The target is a flagellar protein from an unclassified Paenibacillus: MSMLKVANCPKCGKVFQKNMRNLCQPCQQACDNQYEQCHAYLLRHRTASTEEVSEAVNVPAAVIHGLIKENKLPVSYFAGLTFPCESCGSPIRQHKLCACCKSRLDSDIRELKEREAKDRERGSGFHVREGTRR

The starting binder is a nanobody, numbered sequentially along its chain: QVQLVESGGGLVQAGDSLRLSCAASGRPLYFWEMGWFRQAPGKERERVASIDTYTGRTDYADSVKGRFTISRDNAKRTLYLQMNTLKPEDTAVYYCAAARGYPYDYWGQGTQVTVSS

Computed backbone of the complex, before any changes:
Amino acid sequence: MSMLKVANCPKCGKVFQKNMRNLCQPCQQACDNQYEQCHAYLLRHRTASTEEVSEAVNVPAAVIHGLIKENKLPVSYFAGLTFPCESCGSPIRQHKLCACCKSRLDSDIRELKEREAKDRERGSGFHVREGTRR
Amino acid sequence: QVQLVESGGGLVQAGDSLRLSCAASGRPLYFWEMGWFRQAPGKERERVASIDTYTGRTDYADSVKGRFTISRDNAKRTLYLQMNTLKPEDTAVYYCAAARGYPYDYWGQGTQVTVSS
């Protein structure tokens, strides 16, 4: 009977029966309470920054970042909210990377492709006999 | 793929101190929260300490308050756990964990800490 599957809660470490949210019930309730507190504050302080909400509601900024990522606190409705760039942590309002990190990633990919092209040119400088054609 | 690697574990005597380190390898990845967990034989895994990387706010399990200190170095992408006044009850495998969401998404392999009386 698979309904008896248990796991360690990834937030608090306690053993719990697996569920769709992958959190023990106390951690689910804490998360829902934190959402309600942040949302209520933002309804009264629509331009509050992520830092301001974190301080006023007494919740970690990571909670607010998660709520933004899940679209429970949409940045389109709350102009002061930001979340961190996945690479460097700079505040952004859309996408996964800030412009700087996006540009660096694009440059790194371009360099890798050029290096791979040069390796193929060096390899292709040695003839393969006709009978080994693929 | 990002990997977390713990180090600094070992065998010590009661009253001793140890400092655990956790290094992130792979592509640069900004974690929103980091923490330390531990699991003793036959016991549930428990959260020991956590730090919000944006605010620096820390939180500790009652059993380690005042004895353990979590910290991190952004430049080195390293998380630390300073463990002072160690007790035999602190004997466990210690795991580094990190999150870009809720709950923790990244886990280390663990490092053994053994405290003898």

All structures and effects described here are computed predictions rather than measurements.

The Y30N variant is predicted to grip the target more loosely than the starting design. In the binder's CDR1, Y30 lies against target P84, C88 and G89 and shares a backbone hydrogen bond with E86. Asparagine probably cannot replace the ring's packing, although the variant cannot be placed reliably. The starting design remains the current lead.

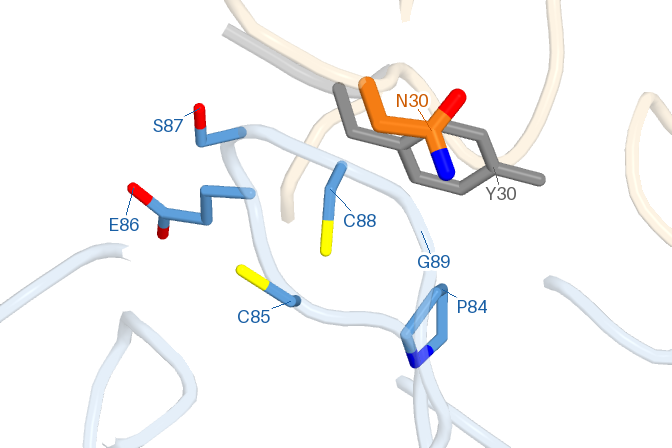
Y30N beside target P84, E86, C88 and G89, with the old side chain gray, the new one orange and target residues blue. Here and below, any dashes link polar atoms that lie close in one sampled model; a bond that most other predictions lack is treated as absent in the text.

The Y54W variant's predicted binding far outperforms that of the current lead. In CDR2, Y54 contacts target E51, A61 and H65. Tryptophan keeps these neighbors, adds a hydrogen bond to E51 and reaches target F83, P84 and P91. In this background, the larger ring plausibly helps by spanning the helical surface and the region around P84. Y54W is carried forward.

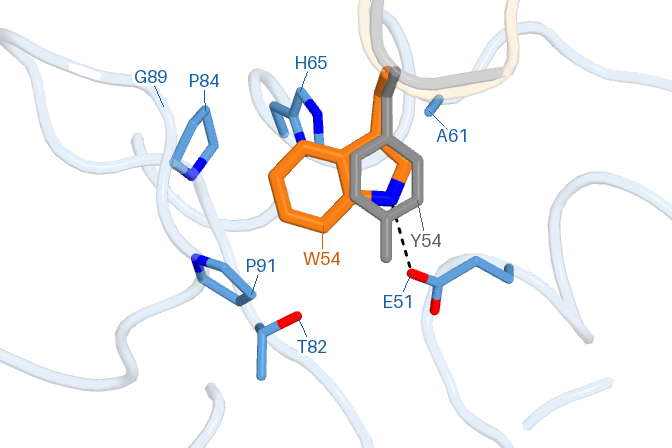
Y54W among target E51, A61, H65, P84 and P91.

In the P28K, W32Y and A99G variant, the modelled interaction is strengthened. In CDR1, K28 rests against target S87, which proline only grazes, while Y32 keeps target A62, H65, G66 and P84 but releases K69. Position 99 in CDR3 has no consistent contact with either residue. Elsewhere, binder R27 and L29 engage target E86 and binder E44 meets K14, whereas D52 and W54 lose target P60 and F83, respectively. No single replacement can be credited, and all three are retained.

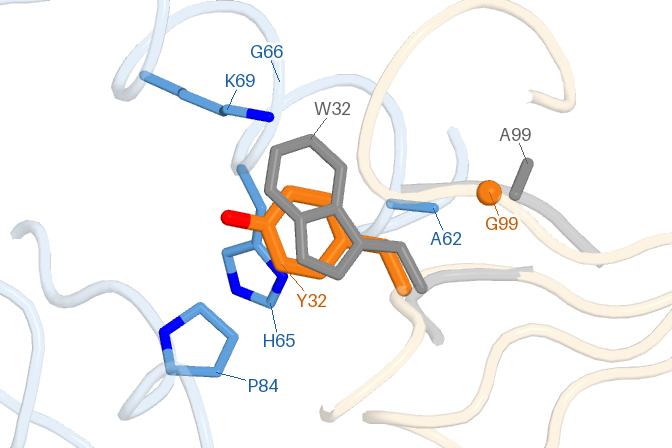
W32Y and A99G, with target A62, H65, G66, K69 and P84.

With Y30E, R100S and Y102A, the nanobody is expected to be a far poorer binder than the current lead. Besides the Y30 ring, it gives up two CDR3 side chains: R100, which forms a salt bridge with target E86, and Y102, which covers target K11, L23, C31 and V63. No dependable complex emerges, so the effects cannot be separated, and the variant is dropped.

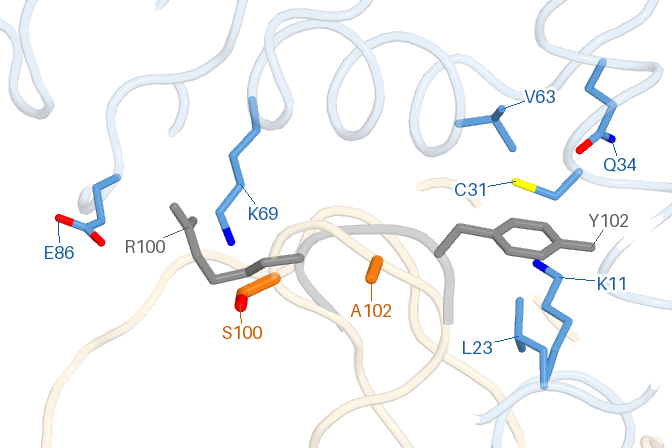
Y102A and R100S laid onto the earlier design's pose, near target K11, L23, C31, K69 and E86.

Together, Y30S, Y32I and P103L greatly weaken predicted affinity. In the current lead, both CDR1 tyrosines touch target P84, and P103 in CDR3 sits against target P10, K11 and L23. Removing both rings may leave P84 poorly covered, but the variant's placement is uncertain and the proline replacement could also contribute. None is kept.

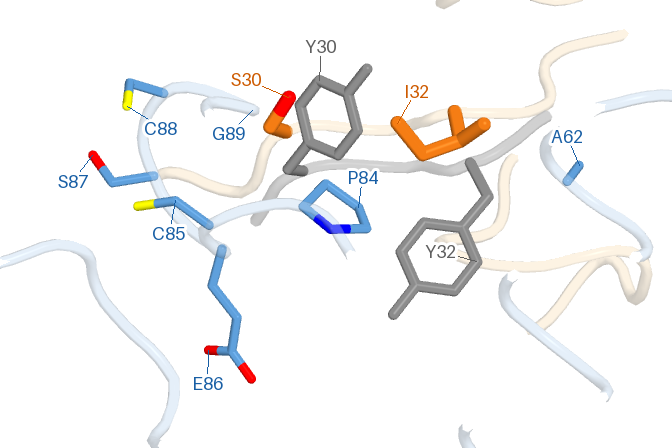
Y30S and Y32I near target A62 and the stretch from P84 to G89.

If the binder acquires T55W, the complex is predicted to be less stable. T55 in CDR2 only brushes target A61, whereas tryptophan leans on E51. Binder R47, D52 and R57 also gain contacts with target C12, P60 and N58, respectively. These additions do not explain the decline, and threonine stays.

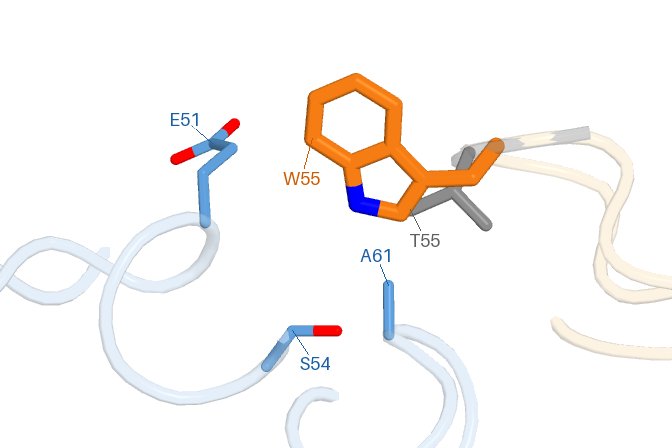
T55W beside target E51, S54 and A61.

The modelled grip of the Y30V variant loosens sharply. The tyrosine's contacts with target P84, E86, C88 and G89 give way to an arrangement too uncertain to interpret. Valine is nonpolar but short and branched, which suggests that hydrophobicity alone cannot substitute for a broad, flat ring. The current lead keeps Y30.

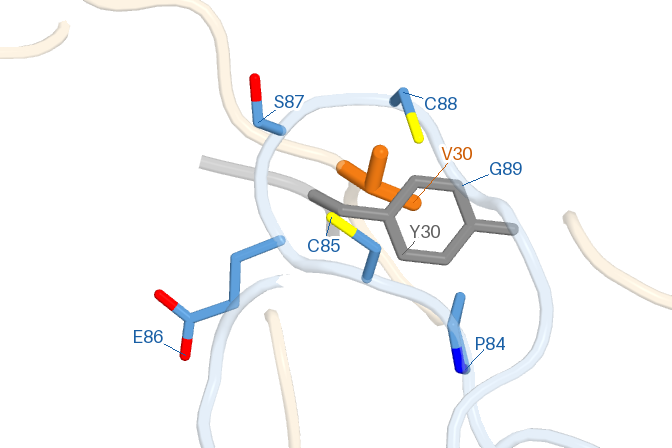
Y30V beside target P84 through G89.

The K28N variant's predicted binding falls far below that of the current lead. Lysine lies against target S87, while asparagine finds no lasting partner and the nanobody docks differently. The longer side chain may help position CDR1, though so small a contact does not by itself explain so large a loss. K28 is retained.

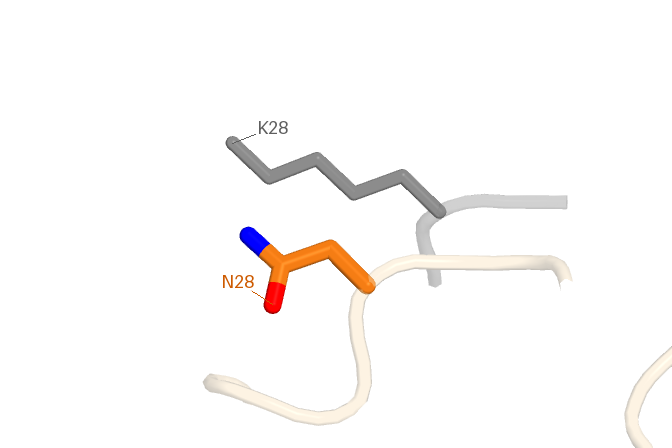
K28N with the old binder laid onto the new pose and no target residue close enough to draw.

In the P103R variant, the computed interaction is strengthened. Arginine keeps the proline's contacts with target P10 and L23 but loses K11. Its CDR3 neighbors gain a backbone hydrogen bond from Y102 to target K11 and packing of Y104 against P10, and framework E44 forms a salt bridge with target K14. Since arginine makes no salt bridge itself, the benefit may come from freeing the loop of proline's backbone constraint. This variant becomes the current lead.

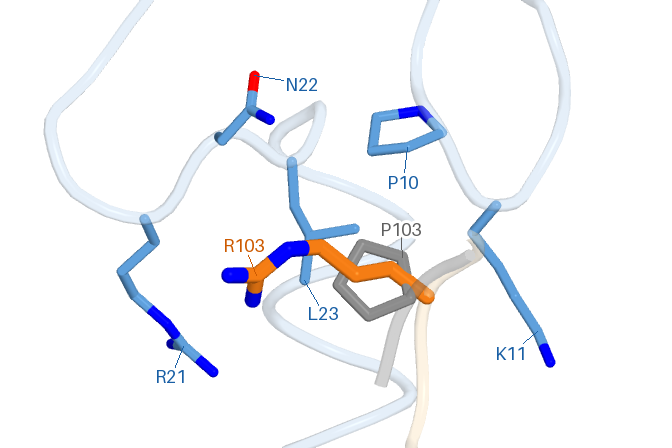
P103R among target P10, K11, R21, N22 and L23.

With L29S, R100K and R103E, the nanobody is expected to be a poorer binder than the current lead. In CDR1, S29 only skims target E86, against which leucine packs. K100 makes a backbone hydrogen bond to target K69 but lacks the arginine's salt bridge to E86, and binder R27 loses its bridge too. E103 touches target P10 and K11 instead of P10 and L23. Reduced engagement of E86 is a plausible cause, despite some new contacts from binder Y30 and Y102. The set is discarded.

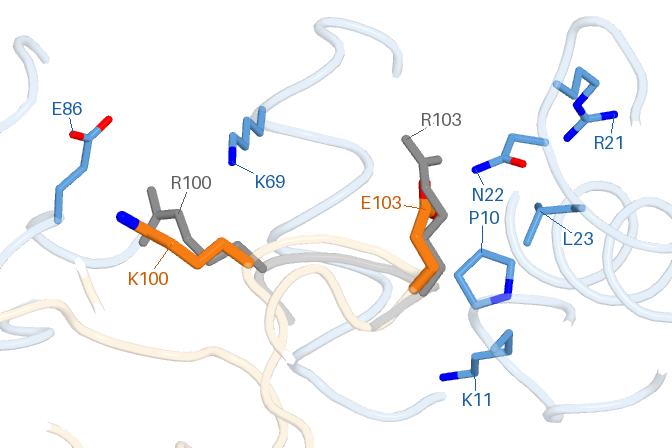
R103E and R100K, with target P10, K11, L23, K69 and E86.

Combining Y30N, W54Y and R100W greatly weakens predicted affinity. N30 preserves the backbone bond to target E86 and contact with G89, but leaves P84 and C88. Y54 keeps only its packing against target E51 and H65, and W100 rests on E86 without a charge to pair with it. Binder R27 and L29 also release E86, although Y32 gains contacts with target K69 and P84. The losses cluster around target P84 and E86, suggesting that this region matters, but no one replacement can be blamed. The current lead stands.

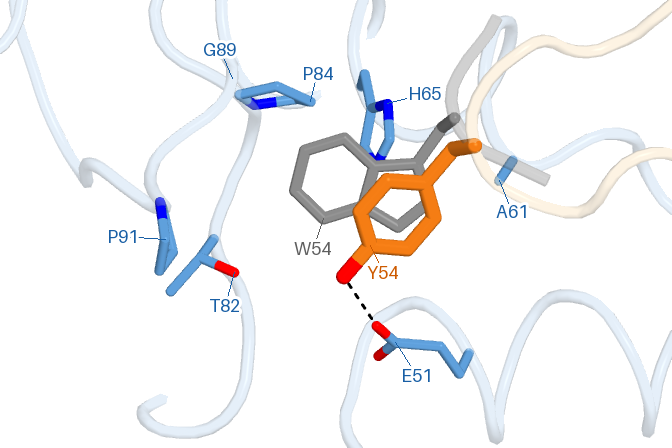
W54Y within the triple variant, near target E51, A61, H65, P84 and P91.

If the binder acquires R103T, the complex is predicted to be about as stable as before. Threonine contacts target P10 and L23 just as arginine does. Shifts elsewhere, including loss of binder R27's salt bridge and a new contact between Y102 and target V63, have little net effect. Neither length nor positive charge therefore seems necessary at position 103. R103 stays.

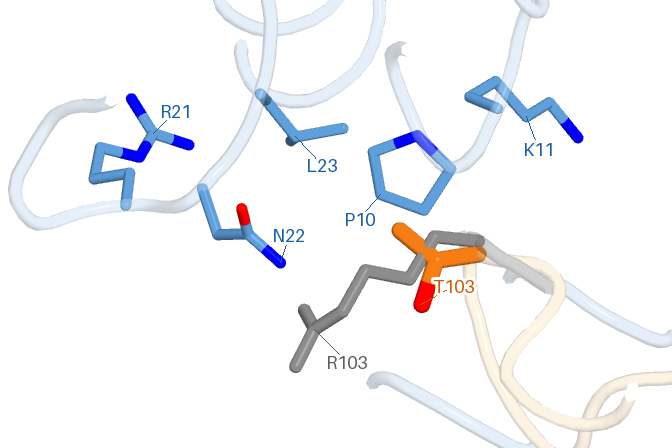
R103T among target P10, K11, R21, N22 and L23.

The predicted grip of the Y30S, D52N and R100L variant loosens greatly. In the current lead, D52 in CDR2 hydrogen-bonds to the backbone of target A61 and A62, at the start of a helix, where a carboxylate is generally well suited. The variant removes that charge along with the Y30 ring and the R100 salt bridge. It has no trustworthy docking from which to apportion the loss, and is not kept.

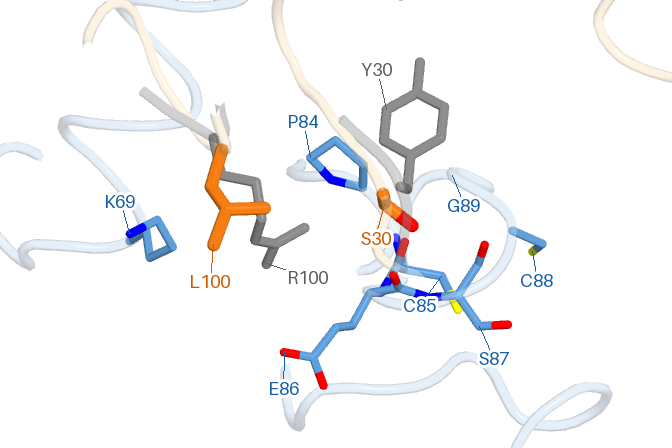
Y30S and R100L laid onto the earlier design's pose, near target K69 and P84 through G89.

The R27H variant's modelled binding roughly parallels that of the current lead. R27 in CDR1 forms a salt bridge with target E86, whereas histidine makes no persistent contact. That bridge appears dispensable, perhaps because binder R100 also pairs with E86. The replacement is not adopted.

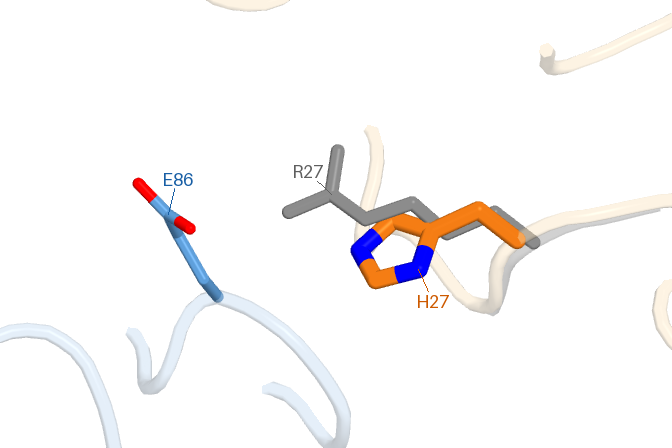
R27H beside target E86.

In the W54Y variant, the predicted interaction is essentially preserved. Tyrosine hydrogen-bonds to target E51 and packs against E51, A61 and H65, giving up P84 and P91. The large advantage of tryptophan in the starting design thus seems to depend on context. One possible reason is that tyrosine now makes the E51 hydrogen bond that it lacks there. W54 remains in the current lead.

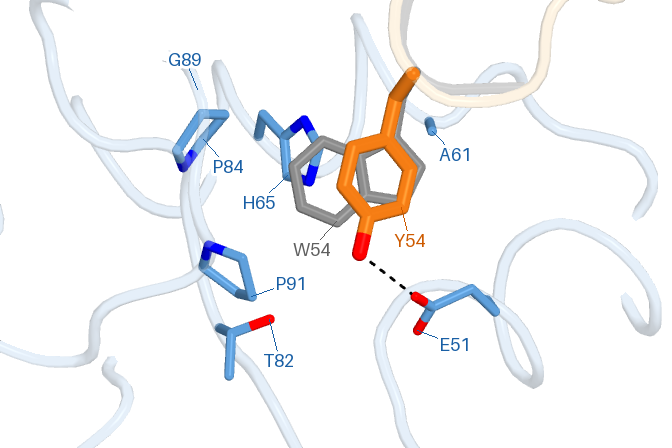
W54Y alone, near target E51, A61, H65, P84 and P91.

With Y104F, the nanobody is expected to bind on par with the current lead. Either CDR3 residue lies against target P10 and shares a backbone hydrogen bond with it. Neither interaction needs the tyrosine hydroxyl, which probably explains the tolerance. Y104 is kept.

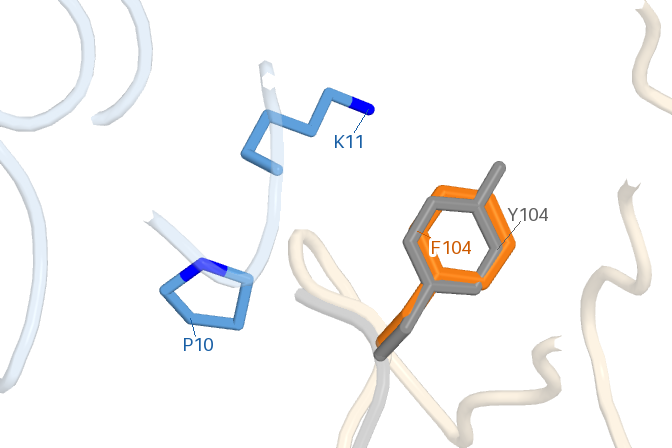
Y104F beside target P10 and K11.

Y102F leaves predicted affinity about where it is. Phenylalanine loses the hydrogen bond to the backbone of target C27, but keeps the backbone bond to K11 and the packing against K11, L23, C27 and C31, and also reaches A30 and Q34. The ring appears to matter more than its hydroxyl, or the added packing may offset the lost bond. Y102 stays.

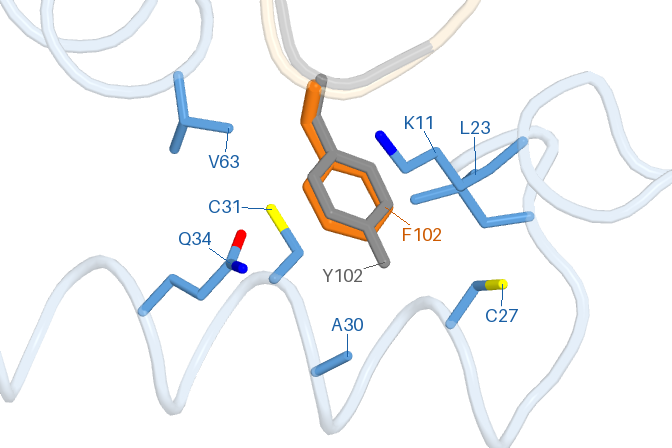
Y102F among target K11, L23, C27, A30, C31 and Q34.

If the binder acquires W54L, R100N and Y104V, the complex is predicted to be far less stable. Leucine cannot offer the side-chain hydrogen bond to target E51, asparagine cannot form the salt bridge to E86, and valine has no ring to lay against P10. Any of these could contribute, since the variant's position on the target is unresolved. It is dropped.

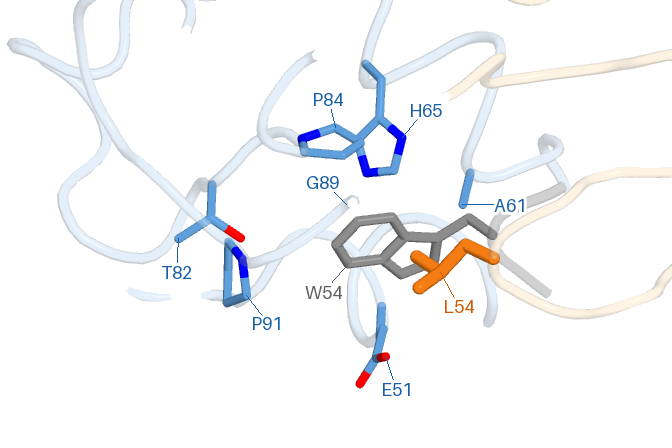
W54L near target E51, A61, H65, P84 and P91.

The best design overall carries P28K, W32Y, Y54W, A99G and P103R. Its interface is confidently modelled, and it is predicted to bind far better than the starting nanobody.

Its sequence is: QVQLVESGGGLVQAGDSLRLSCAASGRKLYFYEMGWFRQAPGKERERVASIDTWTGRTDYADSVKGRFTISRDNAKRTLYLQMNTLKPEDTAVYYCAAGRGYRYDYWGQGTQVTVSS

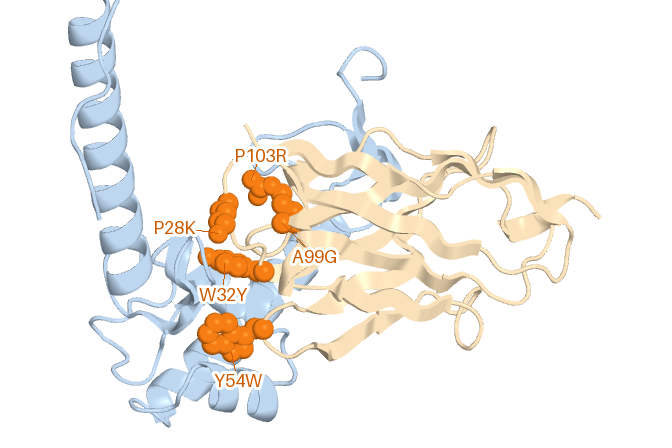
The whole final complex, with the target pale blue, the binder pale orange and side chains that differ from the start as orange spheres.

The predictions favor a binder that covers the target's P84 to G89 stretch with CDR1. Y30 is the clearest requirement: asparagine or valine alone impairs predicted binding, as does every combination that removes this ring. Lysine is strongly preferred to asparagine at binder position 28. Y32 against target P84 and the adjacent helix, D52 at that helix's start, and R100 paired with target E86 all appear worth keeping, although they are only replaced in combinations.

Binder position 54 suits an aromatic residue able to hydrogen-bond to target E51, with tryptophan doing well in both backgrounds and tyrosine matching it only in the later one. In CDR3, tyrosine or phenylalanine serves at 102 and 104, against target K11 and L23 and against P10, respectively. Position 103 favors arginine over proline, with threonine about as good as arginine, and the R27 salt bridge is optional. The predictions argue against shrinking Y30, placing tryptophan at 55, or removing aromatic packing together with the R100 salt bridge.